Student: What surface of the target does this nanobody cover?

Tutor: A largely helical patch, with greasy and aromatic side chains bordered by charged ones. The target comes from the bifunctional (p)ppGpp synthetase/guanosine-3',5'-bis(diphosphate) 3'-pyrophosphohydrolase of a Candidatus Brocadiia bacterium. All structures and binding effects here are predictions from computer models, not measurements.

Student: Here is the target: MTKFFFFSNLKNMNIEALVDLLHHGQMRKTGEPYTSHLYAVRNILIEEGINDKAILESALLHDTLEDSDITREYLSLWFGNQVAGIVEAVTKSPSWNTSYCRMKSNLSEMQLAWIKYPEAILVKMADRLHNLRTIQGLPPHKWPLYLEETKTHLLPLFSQIMNNRLVRCLSFLAVMESLLSKLQQEIKKIEKSF

And the starting nanobody, numbered sequentially rather than by an antibody scheme: QVQLQESGGGLVQAGGSLRLSCAASGNINSSFAMGWYRQAPGKEREFVAGIRGDETRYADSVKGRFTISRDNAKNTVYLQMNSLKPEDTAVYYCAAGDLVKLGLYWGQGTQVTVSS

Predicted complex (target, then binder):
């Protein structure tokens, strides 16, 4: 249903307009448009000093392969191979809305994809940071599991990949370290509210 | 509907050049993104080059050797392939994307073979 929009004059459509079309009518549990999350993820990266167009576009597009019929080929045609690769790598991360057993089954796919597209780590870190900052969108009884998934599975995976020799040479390693620290701080903040 | 017809494939020696053409017909306009993909035997189809408005994009493996261009009057996209290598051997597919369908239209493909 959401695949057909009558916009015959979209000649100069920018990425924000496309993202708004793709997520039209999707809402966060807190009541704002889902796209507010996508913009917040991009803004976190901008605030950390990321200026790379492909990384920032990937932040806006990071849910398109999971949440729509958009293909990797469509992304590469419209945004280039780097954006398509980053979004695919982020999409291969497990959805940690259930038990840790499902998360463990997807971790090796994530590692392979993130070594090939390490920019996906930045996007995933910013995505997780925004979700922690807006944890009120989950019922409070789910907070301990969400925090445990983050602490026990996601953050160690980030640390492991950040120690990879190729990743340690990246110009944005310092941003990864900053985001990791902010993730740890946000977890402590939420745990104090228990 | 949009129909895409590729031409210009063939056999060429390594170091040589070929120019592929993709003529588009049907309900297509300059707001469509158009591009080229290729598929070598036993491999997945991969992005080669794309053009959207004035913006061009290339796979790393072809940057500096391939040039994509568009003639809006003819609704035709070209791929100029220079300094060809045997690893460029593949079936080359033209693709066009629109925002209404949010998907791709595909041509039938044209074979490019680069001999050493």
């Amino acid at each position: 249903m959401t695949k057909f929009f009558f916009f015959s004059n979209l000649k100069n459509m920018n990425i924000e307009a496309l993202v708004d079309l793709l997520h039209h009518g999707q809402m966060r549990k807190t009541g704002e448009p889902y796209t507010s999350h996508l913009y917040a993820v991009r803004n976190i990266l901008i605030e950390e000093g990321i200026n790379d167009k492909a990384i920032l576009e990937s932040a806006l597009l990071h849910d398109t392969l999971e949440d729509s019929d958009i293909t990797r080929e469509y992304l590469s045609l419209w945004f280039g191979n780097q954006v398509a690769g980053i979004v695919e790598a982020v999409t291969k991360s497990p959805s940690w809305n259930t038990s840790y057993c499902r998360m463990k089954s997807n971790l090796s796919e994530m590692q392979l994809a993130w070594i090939k597209y390490p920019e996906a780590i930045l996007v995933k870190m910013a995505d997780r940071l925004h979700n922690l900052r807006t944890i009120q969108g989950l019922p409070p009884h789910k907070w301990p599991l969400y925090l445990e998934e983050t602490k026990t599975h996601l953050l160690p995976l980030f640390s492991q990949i950040m120690n990879n020799r190729l990743v340690r040479c990246l110009s944005f390693l310092a941003v990864m370290e900053s985001l990791l620290s902010k993730l740890q701080q946000e977890i402590k903040k939420i745990e104090k509210s228990f | 509907q949009v129909q895409l017809q590729e031409s210009g494939g063939g056999l060429v020696q390594a170091g040589g050049s070929l120019r592929l053409s993709c003529a588009a017909s049907g309900n297509i306009n300059s707001s469509f993104a158009m591009g080229w993909y290729r598929q070598a035997p036993g491999k997945e189809r991969e992005f080669v080059a794309g053009i959207r408005g004035d913006e061009t994009r290339y796979a790393d493996s072809v940057k500096g050797r391939f040039t994509i261009s568009r003639d809006n009057a003819k609704n035709t996209v070209y791929l100029q392939m220079n300094s060809l290598k045997p690893e460029d051997t593949a079936v080359y597919y033209c693709a066009a994307g629109d925002l209404v369908k949010l998907g791709l239209y595909w041509g039938q493909g044209t074979q490019v073979t680069v001999s050493s």

Each round mutates the binder and is compared with the best design so far. What happens with p.Ser31Trp in CDR1 and p.Leu104Phe in CDR3?

Tutor: The pair is predicted to be tolerated, without a gain, so the starting design stays. Ser31 only grazes the target's Trp78, whereas tryptophan rests against its Leu10. Phe104 keeps leucine's contacts with target Glu73 and Tyr74 and adds Leu77.

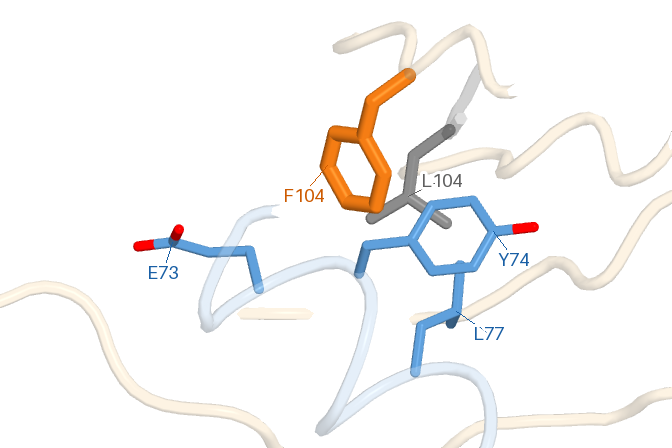
p.Leu104Phe beside target Glu73, Tyr74 and Leu77, with the old side chain gray, the new one orange and target residues blue. Here and below, any dashes link polar atoms that lie close in one sampled model; the text counts only contacts that most of the models share.

Student: And p.Ser31Ile alone?

Tutor: Computed binding goes up, and this becomes the best design so far. The pose shifts, and Ile31 forms a backbone-to-backbone hydrogen bond with target Phe6. Binder Phe32 now meets target Tyr74 and Trp78, and binder Met34 meets target Phe7, although binder Ala33 loses target Trp78. Isoleucine's branched side chain favors an extended backbone, which may help the two chains pair.

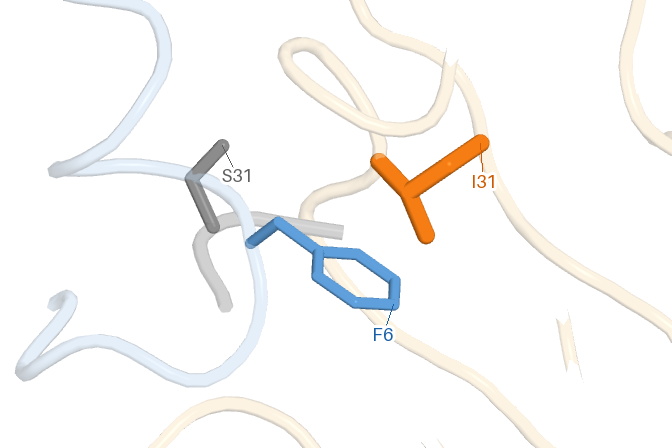
p.Ser31Ile near target Phe6, with the old binder laid onto the new pose.

Student: What about p.Asp98Ile with p.Leu104Phe, both in CDR3?

Tutor: That ranks lower and is dropped. Position 98 keeps its backbone hydrogen bond to target Tyr74, and Phe104 again adds target Leu77. Binder Leu102 gains contacts too, but the salt bridge from binder Arg45 to target Glu73 disappears, perhaps outweighing the extra packing.

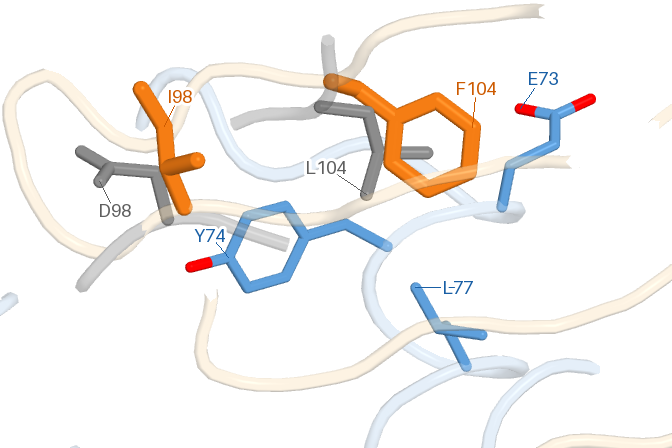
p.Asp98Ile and p.Leu104Phe with target Glu73, Tyr74 and Leu77.

Student: How do p.Ser30Thr and p.Gly35Ser fare in CDR1?

Tutor: They score far below the best design so far, with no reliable placement of the binder. Ser30 has no lasting target contact, while Gly35 just brushes target Leu77. Crowding there is plausible, but the pair cannot assign blame.

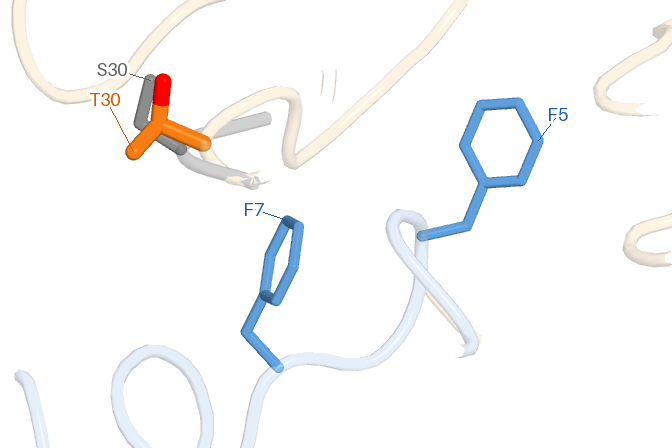
p.Ser30Thr near target Phe5 and Phe7.

Student: Next, p.Asn29Glu in CDR1 and p.Gly50Val in CDR2?

Tutor: Computed binding goes down sharply. Position 29 stays marginal near target Phe6, while Val50 presses against target Leu77, which glycine only skims. Despite gains elsewhere, including a salt bridge from binder Glu55 to target Lys53, Ile31 loses its backbone bond to target Phe6. The added bulk may nudge the binder out of register.

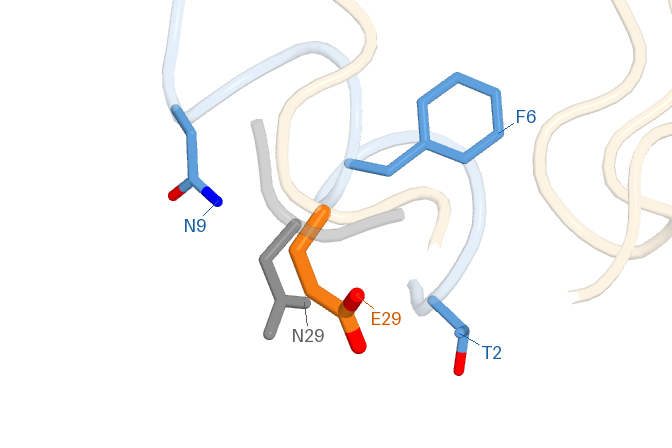
p.Asn29Glu near target Thr2, Phe6 and Asn9.

Student: What does p.Gly35Asn do by itself?

Tutor: It is predicted to be severely damaging, and the binding arrangement becomes uncertain. This time position 35 alone is responsible. Glycine's faint contact with target Leu77 may mean that it leaves just enough room for that leucine.

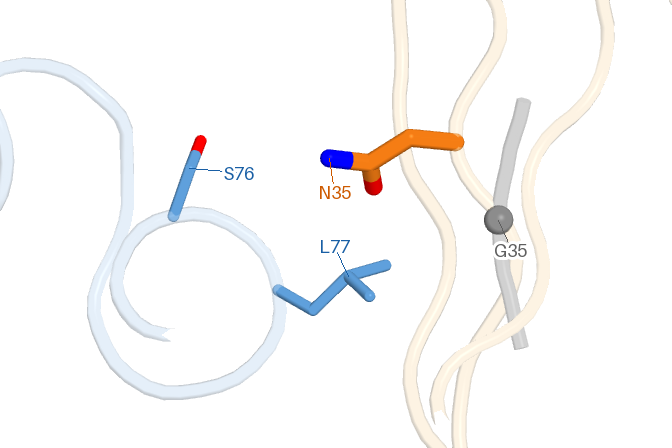
p.Gly35Asn beside target Ser76 and Leu77.

Student: And p.Phe32Asn together with p.Gly35Glu?

Tutor: The calculation strongly disfavors them and settles on no convincing complex. Asparagine replaces a ring that lies against target Tyr74 and Trp78, while glutamate brings bulk and charge near target Leu77. The change at 35 could suffice, so we learn little about 32.

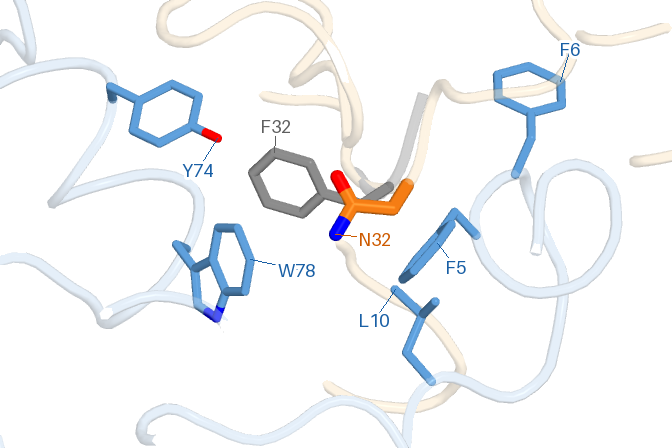
p.Phe32Asn laid onto the earlier pose, with target Phe6, Tyr74 and Trp78.

Student: What of p.Ser30Gly with p.Leu104Lys?

Tutor: They rank far lower, without a trustworthy pose. Ser30 has no steady contact to lose, though glycine could loosen its loop. Lysine might seem to suit target Glu73, but it replaces a leucine nestled against that residue and Tyr74. Either mutation could be responsible.

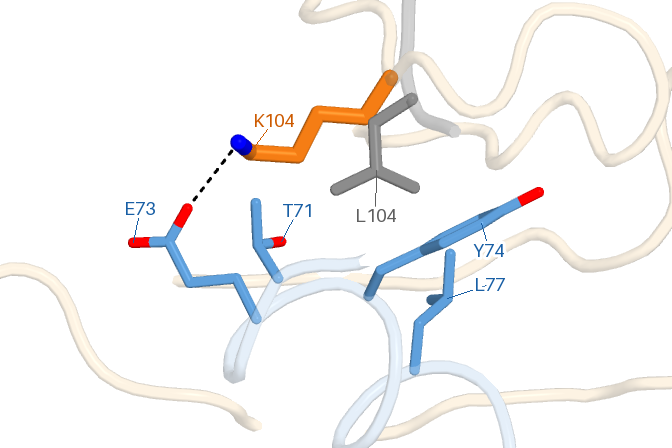
p.Leu104Lys near target Thr71, Glu73, Tyr74 and Leu77.

Student: How about a hydrophobic residue at 35, p.Gly35Leu?

Tutor: Computed binding goes down steeply, and the binder's position is unresolved. Even a greasy partner for target Leu77 fares badly. With serine, asparagine, glutamate and leucine all appearing in poor variants, I infer a lack of space, either at the interface or within the nanobody's fold.

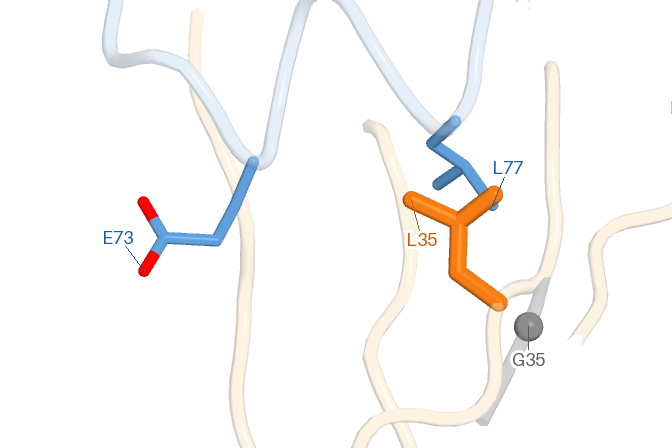
p.Gly35Leu laid onto the earlier pose, with target Glu73 and Leu77.

Student: What about p.Ile28Met and p.Phe32Gly in CDR1?

Tutor: The pair is predicted to be advantageous, and both are carried forward. Met28 lightly touches target Phe4, where isoleucine has no steady partner. Gly32 gives up the ring's packing against target Tyr74 and Trp78, but binder Ala33 regains Trp78 and binder Tyr37 engages target Leu77. Some contacts go, including binder Met34 with target Phe7. Removing the ring may let neighbors settle closer, though neither mutation is tested alone.

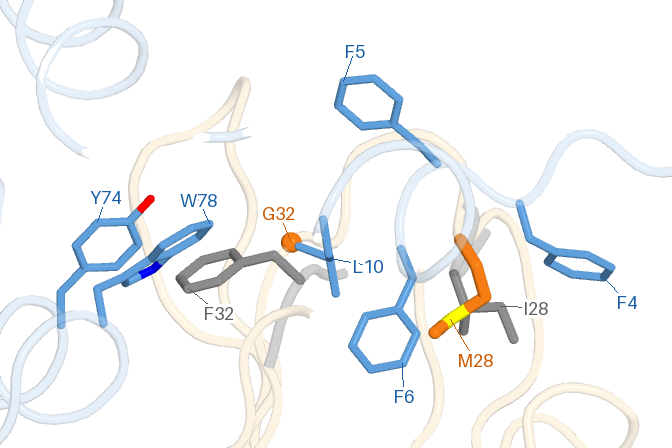
p.Ile28Met and p.Phe32Gly with target Phe4, Phe6, Tyr74 and Trp78.

Student: Then p.Met28Ile, a reversal, with p.Leu102Lys in CDR3?

Tutor: This scores above the best design so far and replaces it. Ile28 now lies against target Phe7, as do binder Ala24 and Met34, while binder Ile51 reaches target Phe6. Lys102 retains leucine's contacts with target Leu22 and Ile70 and adds a hydrogen bond to the Leu22 backbone. Lysine's long hydrocarbon stem and polar tip can serve both roles, but the credit belongs to the pair.

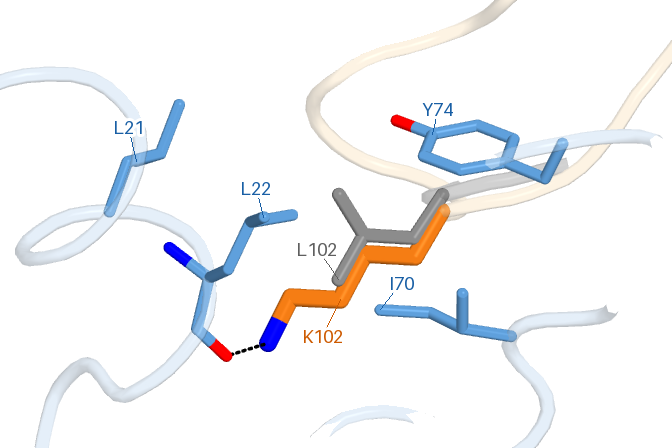
p.Leu102Lys with target Leu21, Leu22, Ile70 and Tyr74.

Student: What do p.Asn29Asp in CDR1 and p.Val100Ile in CDR3 bring?

Tutor: Computed binding is essentially unchanged, and neither is kept. Both positions remain peripheral, 29 near target Phe5 and 100 near target Met1. Some binder packing against target Phe6 and Phe7 is lost without an evident cost.

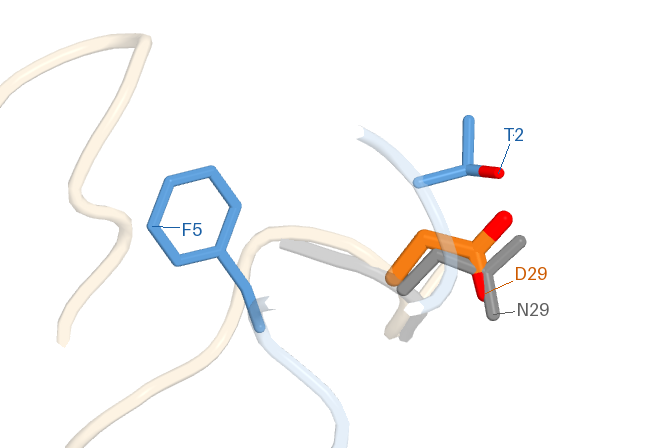
p.Asn29Asp near target Thr2 and Phe5.

Student: And p.Ile31Val with p.Gly103Thr?

Tutor: They are predicted to be tolerated, but bring no gain and are left behind. Valine, branched like isoleucine, preserves the backbone bond to target Phe6. Threonine, like the glycine before it, only skims target Tyr74.

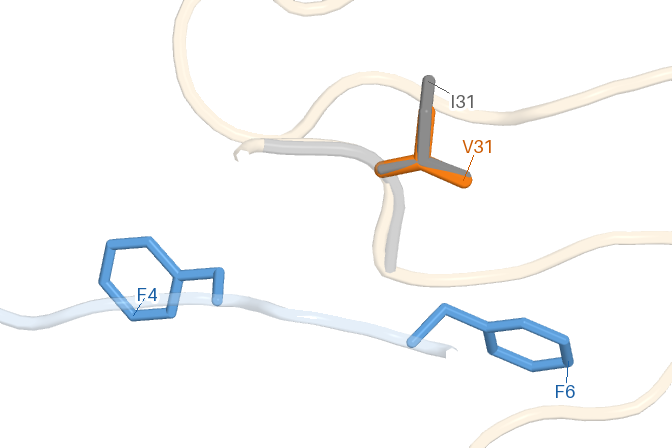
p.Ile31Val beside target Phe4 and Phe6.

Student: How does p.Gly32His with p.Gly50Asp compare?

Tutor: It ranks far lower, and no dependable complex emerges. Gly32 sits lightly against target Phe4, Phe6 and Trp78, and Gly50 against target Leu77. Histidine may crowd the aromatic rings, or aspartate may bury a charge beside the leucine.

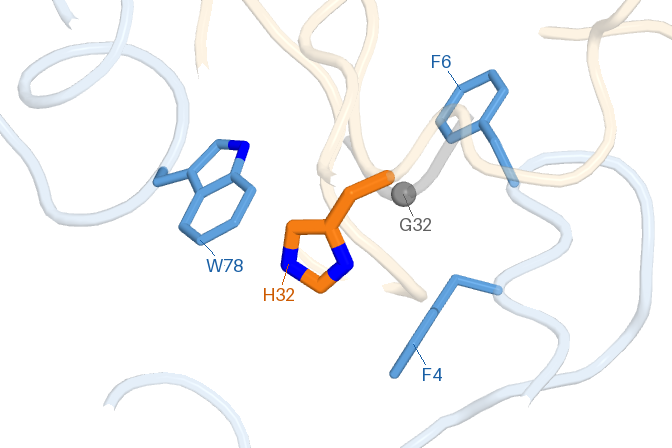
p.Gly32His among target Phe4, Phe6 and Trp78.

Student: What happens with p.Arg57Ile in CDR2 and p.Leu99Asn in CDR3?

Tutor: They are predicted to be highly damaging, leaving the pose in doubt. Leu99 fills a hydrophobic hollow formed by target Phe4, Leu18, Leu21 and Trp78, a poor setting for asparagine. Isoleucine avoids Arg57's like-charge approach to target Lys53, but its side chain cannot replace a hydrogen bond to the target's Phe79 backbone. Either loss could matter.

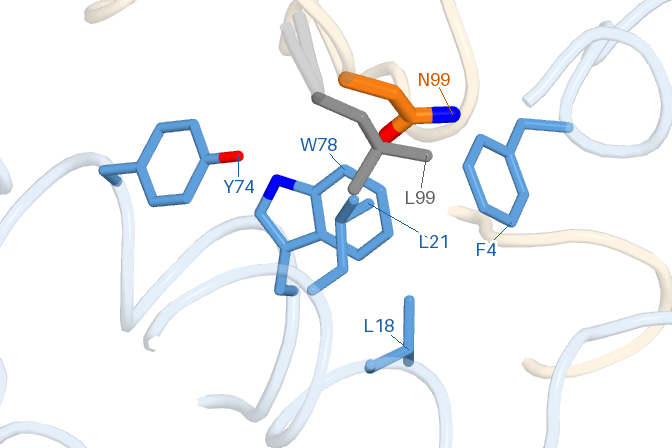
p.Leu99Asn laid onto the earlier pose, with target Phe4, Leu18, Leu21 and Trp78.

Student: And p.Gly50Tyr with p.Arg57Lys, both in CDR2?

Tutor: These are heavily disfavored by the calculation, with no clear docking arrangement. Lysine keeps the charge but may not reproduce arginine's fit against target Phe79 and Gly80. Tyrosine puts a large ring where glycine scarcely meets target Leu77, so crowding is also a suspect.

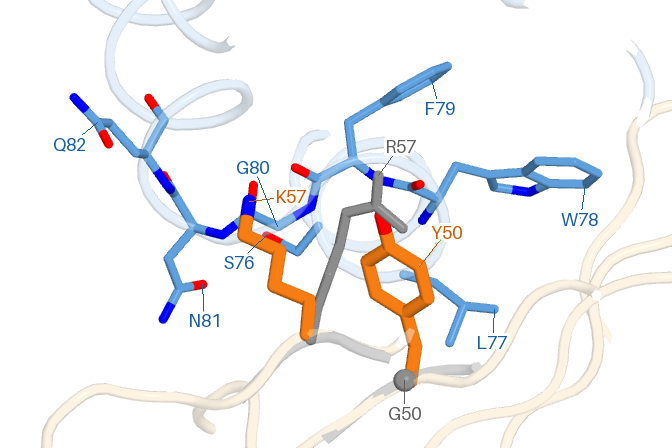
p.Gly50Tyr and p.Arg57Lys laid onto the earlier pose, with target Leu77, Trp78, Phe79 and Gly80.

Student: What does p.Leu104Phe do on its own?

Tutor: Computed binding goes down. In this design leucine already reaches target Glu73, Tyr74 and Leu77, so the ring adds no partner. Despite gains elsewhere, binder Arg45 loses its salt bridge to target Glu73, as in the round with p.Asp98Ile, and binder Arg70 loses its bond to the target's Phe6 backbone. The ring may disturb its neighbors here, although it is tolerated alongside p.Ser31Trp in the starting design.

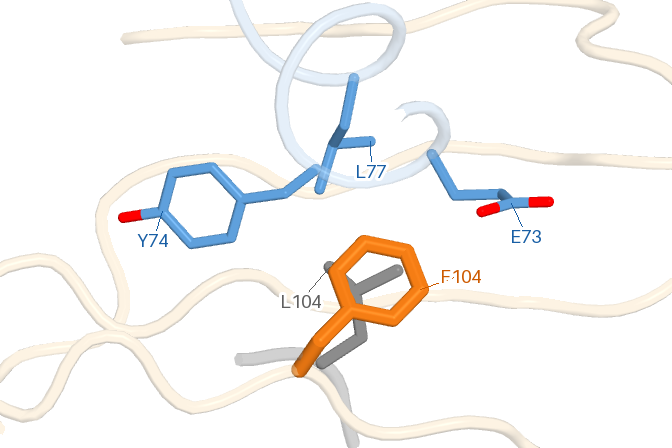
p.Leu104Phe with target Glu73, Tyr74 and Leu77.

Student: What about p.Gly50Arg with p.Leu104Glu?

Tutor: The pair scores below the best design so far. Arg50 hydrogen-bonds to the backbone of target Leu77 and Trp78, so a long side chain can fit, but binder Tyr37 and Phe47 lose contacts with that leucine. Glu104 hydrogen-bonds to target Thr71, yet gives up leucine's packing and sits near the like-charged target Glu73. Those costs may outweigh the new bonds.

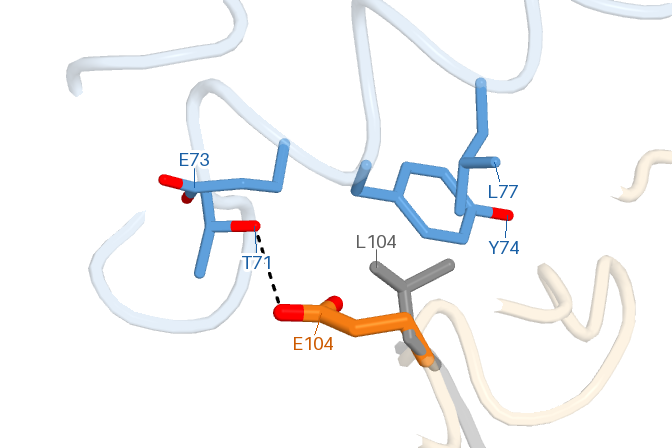
p.Leu104Glu near target Thr71, Glu73, Tyr74 and Leu77.

Student: Which design is best overall?

Tutor: The one carrying p.Ser31Ile, p.Phe32Gly and p.Leu102Lys, with position 28 back at isoleucine. It ranks far higher than the start, and its predicted interface is confident.

Its sequence is: QVQLQESGGGLVQAGGSLRLSCAASGNINSIGAMGWYRQAPGKEREFVAGIRGDETRYADSVKGRFTISRDNAKNTVYLQMNSLKPEDTAVYYCAAGDLVKKGLYWGQGTQVTVSS

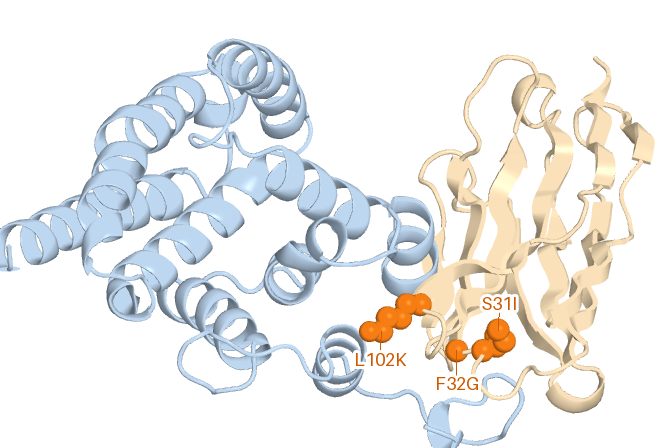
The final complex, with the target pale blue, the binder pale orange and side chains that differ from the start as orange spheres.

Student: So what does this target want from a binder?

Tutor: The predictions favor a branched hydrophobic residue at binder position 31, whose backbone pairs with target Phe6, while binder Ile28, Met34 and nearby framework residues cover target Phe6 and Phe7. They favor leucine at 99 in the hydrophobic hollow, leucine at 104 against target Tyr74 and Leu77, and lysine at 102 beside target Leu22, though only 104 is tested alone. Binder Tyr37 and Phe47 cover target Leu77, Arg52 and Arg57 bond to the target's backbone, and Arg45 and Glu55 pair with target Glu73 and Lys53.

The calculation also favors leaving room: glycine most clearly at binder position 35, and tentatively at 32 and 50, where the evidence comes from paired mutations. It argues against adding bulk beside target Leu77, putting polar or charged residues at binder positions 99 or 104, and gaining new contacts at the expense of the bonds to target Phe6 and Glu73.